# Mutational analysis of a minibinder against archaeal FAD synthase

The target was FAD synthase from Archaea.

Target sequence: MQTVMVAGTFDVLHKGHEFFLKEAKKHGTRLVVIVARDESVERFKGRKPLYSEQARVDALRKLGIADEAMLGHKGDIFEVIGEVKPDIICLGYDQRVGEEELAKELKRRNIPARVVRLPSHEPHIYKSSKLRPSSVP

Starting binder sequence: SQEELEERIRETREELDAIIDIMMDTLEIVAMILIQREGPGVEEELRRAMREAEEALEREKEEILEAMQ

The predicted pose of the binder on its target:
């Protein structure tokens, strides 16, 4: 039994989100999706999501890829991590700084979860981004 | 055909939108860690940095889409 956790807004679901969730599911036998609360989205993105937090949870449940979808906690992702007790936490698309910071904090808290970065659906598009080195021979 | 190109552009836009959404979700996790560690005084700076990062990603998205035409 390997529990995988992802967290995010998941406001308007696209095929890219479906791919992300399917890739995360490959790392374990149980996928738990943590849905950001409306308050958190507005706090960090400066705008309201299109769909309410419950509607976003409901949409993920209807999509049927995740084994569980639930609301997160206000400002304390480690409380949710403590409840879910994931073996693996998946982050998007080769964000090395995000992986490093989360892994460091998990270690500091003695949480044995492993952090995994997932590939994008269109790696050619992603690798051409100015935010990443691209086209290295 | 022109119809095939327009469909491919639309599909690429949807993929790039999802990529940006997921990347911004990861940055939010990092911001929450940093705010918890450093205190609420760093929050405004982190939100500004996230907004600037998103704007940069949106510009790259549009450059990619323009290059397809």
């Amino acid at each position: 039994m390997q529990t995988v956790m992802v967290a995010g807004t998941f406001d308007v679901l696209h095929k890219g989100h479906e791919f992300f969730l399917k890739e995360a599911k490959k790392h374990g036998t149980r996928l738990v999706v943590i849905v950001a609360r409306d308050e958190s989205v507005e706090r960090f993105k400066g705008r309201k999501p299109l769909y309410s937090e419950q509607a976003r949870v409901d949409a993920l449940r209807k999509l049927g890829i995740a084994d569980e979808a639930m609301l997160g906690h206000k400002g304390d992702i480690f409380e949710v991590i403590g409840e879910v007790k994931p073996d693996i936490i998946c982050l998007g698309y080769d964000q090395r700084v995000g992986e490093e910071e989360l892994a460091k904090e998990l270690k500091r808290r003695n949480i044995p979860a492993r952090v995994v970065r997932l590939p994008s659906h269109e790696p050619h598009i992603y690798k051409s981004s100015k935010l990443r080195p691209s086209s290295v021979p | 055909s022109q119809e095939e190109l327009e469909e491919r552009i639309r599909e690429t836009r949807e993929e790039l939108d999802a990529i940006i959404d997921i990347m911004m979700d990861t940055l939010e996790i990092v911001a929450m860690i940093l705010i918890q560690r450093e205190g609420p005084g760093v929050e405004e700076e982190l939100r500004r940095a996230m907004r600037e990062a998103e704007e940069a990603l949106e510009r790259e998205k549009e450059e990619i889409l323009e290059a397809m035409q």

All structures and effects on binding below came from calculation, not experiment.

## 1. Glu14 to proline

The first candidate carried proline in place of Glu14, a residue in the binder's first helix that only grazed target His14. The mutation was predicted to be neutral and was not kept. Proline packed against His14, while binder Thr12 lost contact with target Ile125.

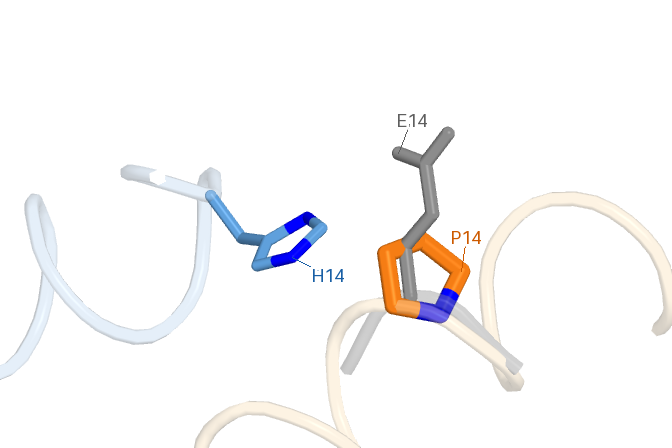
Proline (orange) in place of Glu14 (gray), with target His14 (blue). In every panel, a dashed line is a polar contact in that particular model; the description keeps to bonds found in a majority of the models.

## 2. Glu60 to aspartate

In the second helix, aspartate was tried in place of Glu60, which hydrogen-bonded to the backbone of target Lys130. The calculation showed no preference, and the parent sequence stood. The shorter acid rested against target Lys130 and Leu131 without that bond, suggesting that it contributed little.

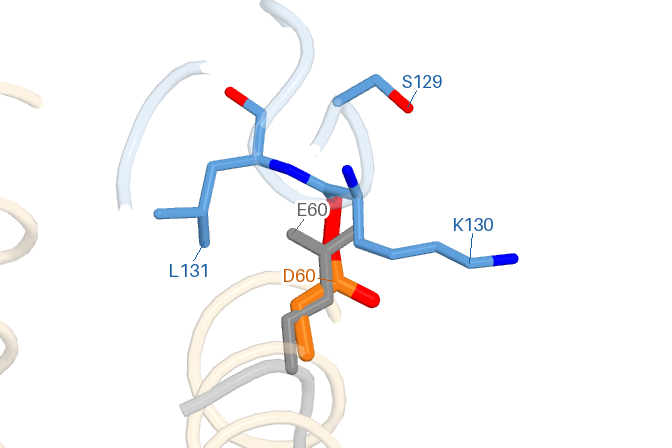
Aspartate in place of Glu60, with target Ser129, Lys130 and Leu131.

## 3. Glu15 to leucine

Leucine was introduced in place of Glu15, which lay against target loop residues His121 and Glu122. It came out level in the prediction and was not adopted. Leucine touched the same residues, so this contact probably did not depend on charge.

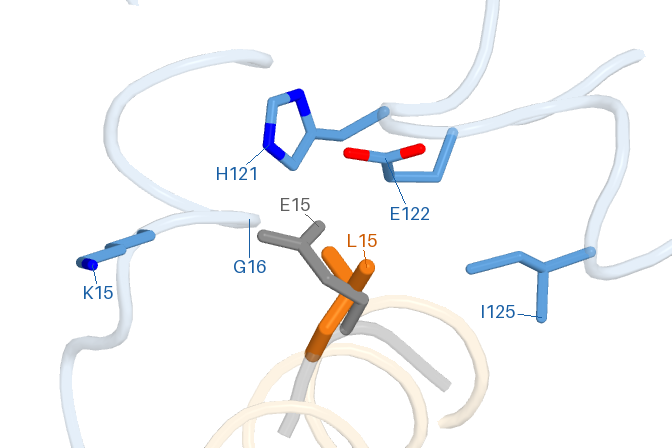
Leucine in place of Glu15, with target His121, Glu122 and Ile125.

## 4. Ile19 to leucine

This candidate had leucine in place of Ile19, a first-helix contact for target Tyr93 and Tyr126. The exchange was predicted to be tolerated without benefit, and isoleucine stayed. Leucine met both tyrosines, which apparently accepted either hydrophobic shape.

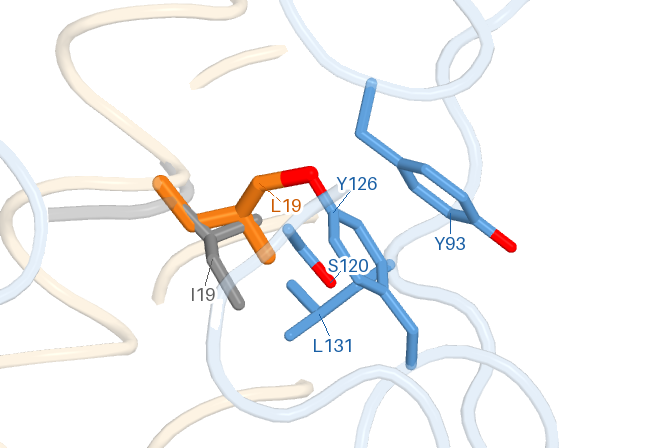
Leucine in place of Ile19, with target Tyr93 and Tyr126.

## 5. Asp25 to glutamate

Glutamate was tested in place of Asp25, which touched target Gly8, hydrogen-bonded to the backbone and side chain of Thr9, and formed a salt bridge with Lys45. The mutation was disfavored by the calculation and discarded. Glutamate kept the bonds to Thr9 but lost the salt bridge, and binder Glu28 lost its hydrogen bond to target Ser40. The extra methylene probably left the carboxylate unable to serve Thr9 and Lys45 together.

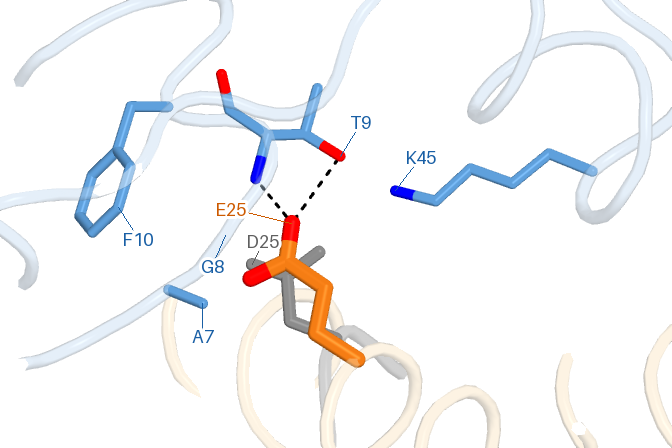
Glutamate in place of Asp25, with target Gly8, Thr9 and Lys45.

## 6. Ile22 to tyrosine

Tyrosine was put in place of Ile22, which nestled among target His17, Phe20 and Tyr93. The result was a predicted loss, so isoleucine remained. Tyrosine hydrogen-bonded to the backbone of target Gly16 and His17 and still touched His17 and Phe20, but no longer Tyr93. The large ring may have fitted this aromatic site too poorly for the new bonds to compensate.

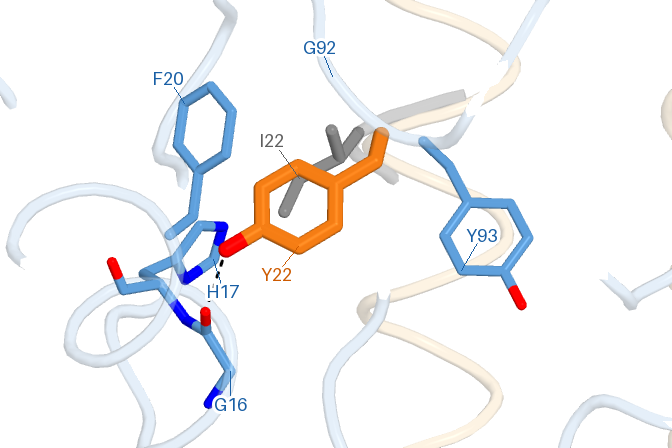
Tyrosine in place of Ile22, with target Gly16, His17, Phe20 and Tyr93.

## 7. Ile33 to arginine and Ile35 to valine

Arginine in place of Ile33 was combined with valine in place of Ile35. In the parent sequence, Ile33 contacted target Phe78, Leu102 and Glu105, and Ile35 contacted target Phe44. The pair came out far behind in the prediction and was rejected. Its binding arrangement could not be modelled reliably, leaving the new contacts unknown. A charge in a largely hydrophobic patch was a plausible cause, but neither mutation was tested alone.

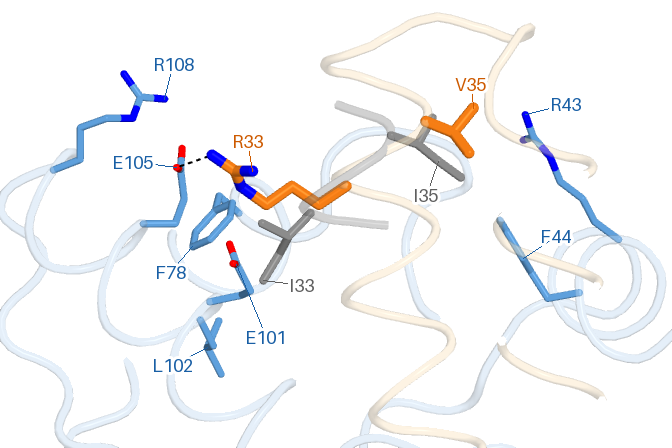
Arginine in place of Ile33 and valine in place of Ile35, with target Phe44, Phe78, Leu102 and Glu105.

## 8. Met23 to leucine

Leucine was examined in place of Met23, which leaned on target Gln95 and hydrogen-bonded to it through the binder backbone. Predicted binding was essentially unchanged, and the parent sequence was retained. Leucine preserved the packing but not the bond, a loss perhaps offset by a new hydrogen bond from binder Glu15 to the backbone of target Glu122.

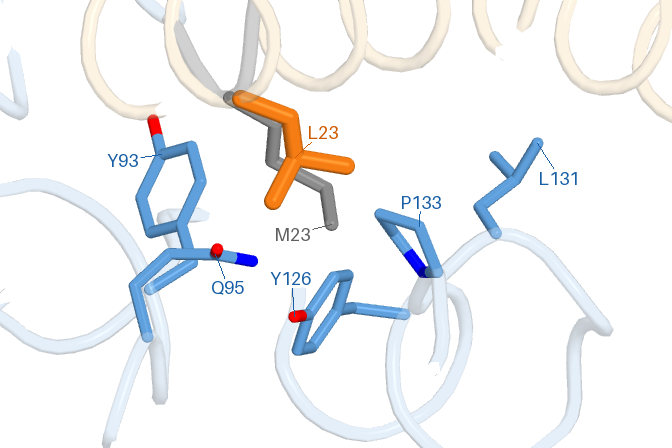
Leucine in place of Met23, with target Tyr93, Gln95 and Tyr126.

## 9. Glu60 to leucine

The next candidate had leucine in place of Glu60, the hydrogen-bond partner of the target Lys130 backbone. It was expected neither to help nor to hurt and was set aside. Leucine made no lasting contact with the target, which, like the aspartate result, suggested a peripheral position.

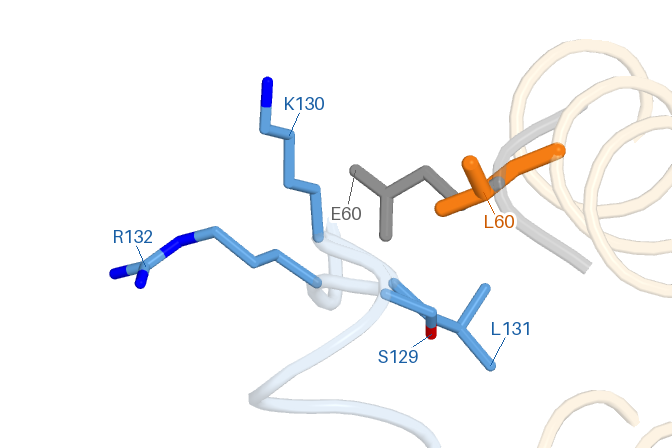
Leucine in place of Glu60, with target Lys130 and Leu131.

## 10. Glu28 to aspartate

Aspartate was tried in place of Glu28, which hydrogen-bonded to Ser40 and touched Phe44 on a target helix. The mutation was favored by the calculation and entered the parent sequence. Aspartate kept the Phe44 contact and exchanged the Ser40 bond for a salt bridge with target Lys45. That charge pairing probably outweighed the lost hydrogen bond.

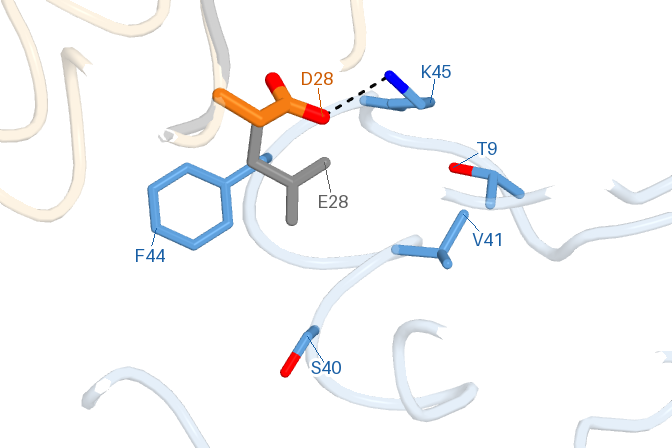
Aspartate in place of Glu28, with target Ser40, Phe44 and Lys45.

## 11. Ile29 to tyrosine and Gln36 to glutamate

This candidate carried tyrosine in place of Ile29, which touched target Ile77, and glutamate in place of Gln36, which hydrogen-bonded to target Arg109. Together they were predicted to be severely damaging and were dropped. Tyr29 reached target Ala7, Gly8 and Ala36 as well as Ile77, and Glu36 formed a salt bridge with target Arg43. The binder shifted, however, and its Glu14 and Ala18 lost their packing against target His14, Gly16 and His17. The bulky ring, the new charge pairing or both may have displaced the helix.

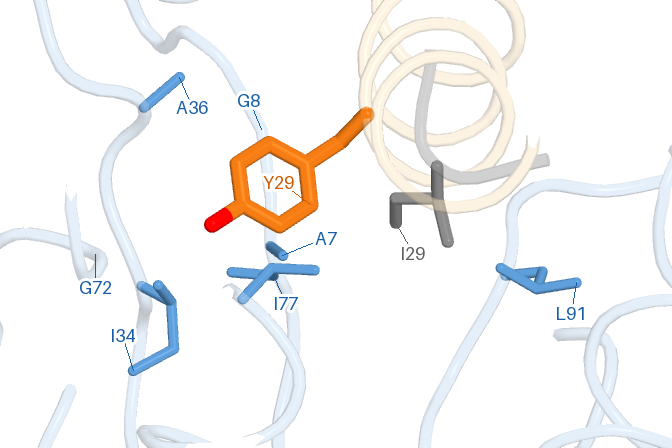
Tyrosine in place of Ile29, with target Ala7, Gly8, Ala36 and Ile77.

## 12. Leu46 to alanine

Alanine was introduced in place of Leu46, a second-helix residue with no persistent target contact. The mutation was expected to hurt and was not kept. Alanine also lacked such contact, so the interface did not explain the result. Leucine may have supported the packing between the binder's own helices.

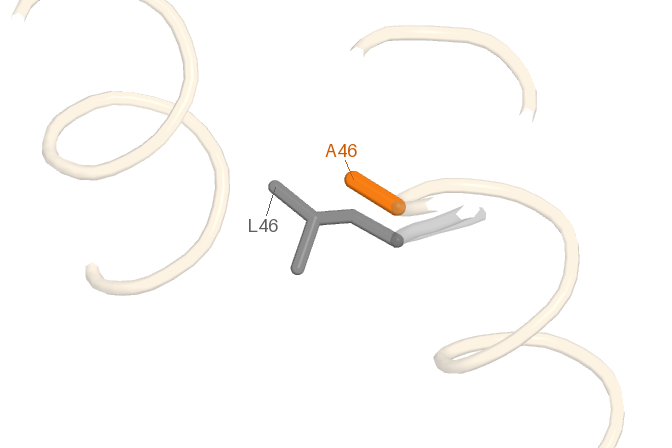
Alanine in place of Leu46, with no target residue near enough to show.

## 13. Asp21 to glutamate

Glutamate was tested in place of Asp21, which made only marginal contact with target His17. This was a predicted gain and was carried forward. Glu21 lay against target Thr9 and hydrogen-bonded to His17 and to the backbone of Phe10 and Asp11. Its added length probably brought the carboxylate to loop amides that aspartate could not reach.

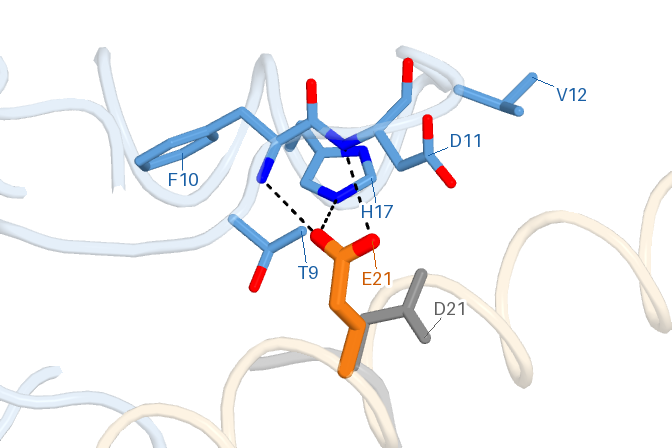
Glutamate in place of Asp21, with target Thr9, Phe10, Asp11 and His17.

## 14. Met24 to glutamate

Glutamate was next put in place of Met24, which brushed target Lys45. The candidate came out behind in the prediction, and methionine stayed. Glu24 formed salt bridges with target Lys45 and Arg47, but binder Met23 lost contact with target Tyr93 and Tyr126. The new ion pairs may not have repaid the lost packing and the cost of stripping water from the charges.

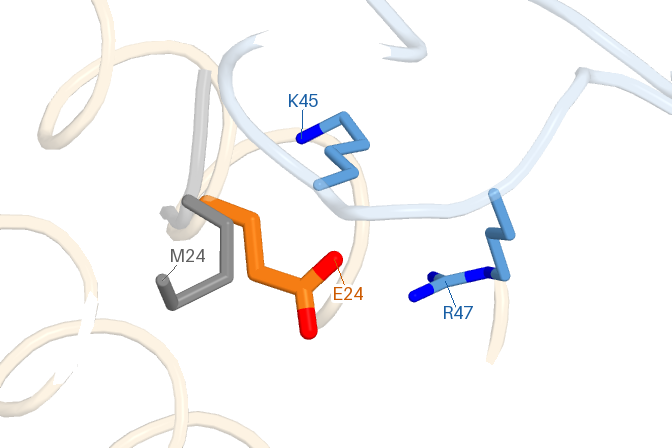
Glutamate in place of Met24, with target Lys45 and Arg47.

## 15. Asp28 to methionine and Gln36 to leucine

Methionine in place of Asp28 was paired with leucine in place of Gln36. Asp28 had engaged target Phe44 and Lys45, and Gln36 had hydrogen-bonded to target Arg109. The combination was predicted to be advantageous and became the parent sequence. Met28 kept the Phe44 contact without the salt bridge, Leu36 settled against target Asp76 and Phe78, and binder Arg47 gained contact with Phe44. Nonpolar packing around the phenylalanines probably outweighed the lost polar bonds, although neither mutation could be credited separately.

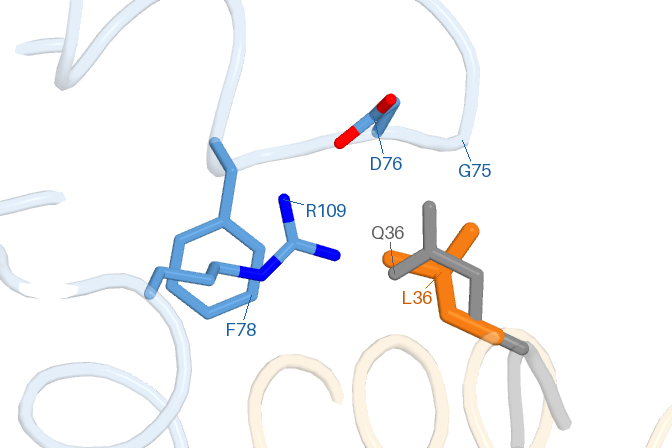
Leucine in place of Gln36, with target Asp76, Phe78 and Arg109.

## 16. Glu15 and Glu43 to aspartate

Aspartate was introduced in place of both Glu15, which touched target His121 and Glu122, and Glu43, which formed a salt bridge with target Arg43. The pair was predicted to make little difference and was not adopted. Asp15 stayed against His121, close to the like charge of Glu122, and Asp43 kept the bridge. Side-chain length seemed to matter little at these positions.

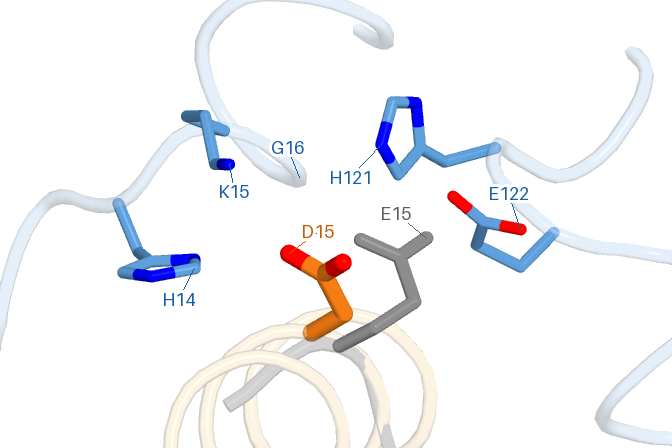
Aspartate in place of Glu15, with target His121 and Glu122.

## Final design and target preferences

The best design carried glutamate in place of Asp21, methionine in place of Glu28 and leucine in place of Gln36. It came out far ahead of the starting binder in the prediction, with a confidently modelled interface.

Final binder sequence: SQEELEERIRETREELDAIIEIMMDTLMIVAMILILREGPGVEEELRRAMREAEEALEREKEEILEAMQ

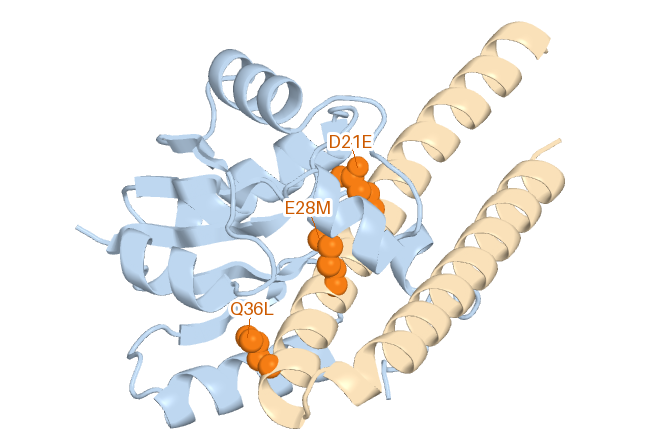
The final complex, with the target in pale blue, the binder in pale orange and the mutated side chains as orange spheres.

The predictions favored a first helix anchored to the target's Thr9 loop by acids of particular lengths: glutamate at binder position 21 and aspartate at 25. Nonpolar binder residues carried much of the remaining interface, with Ile22 among target aromatic rings, Ile29 on target Ile77, Ile33 and Leu36 around target Phe78, and Met28, Met32 and Ile35 around target Phe44. Binder positions 14, 15, 19, 23, 43 and 60 tolerated the replacements tried.

The calculations argued against tyrosine at binder position 22, glutamate at 24 or 25, and trimming Leu46 to alanine. They most strongly disfavored Arg33 with Val35 and Tyr29 with Glu36, each tested only as a pair. Added hydrogen bonds or salt bridges did not ensure a predicted gain, particularly where hydrophobic packing was lost in exchange.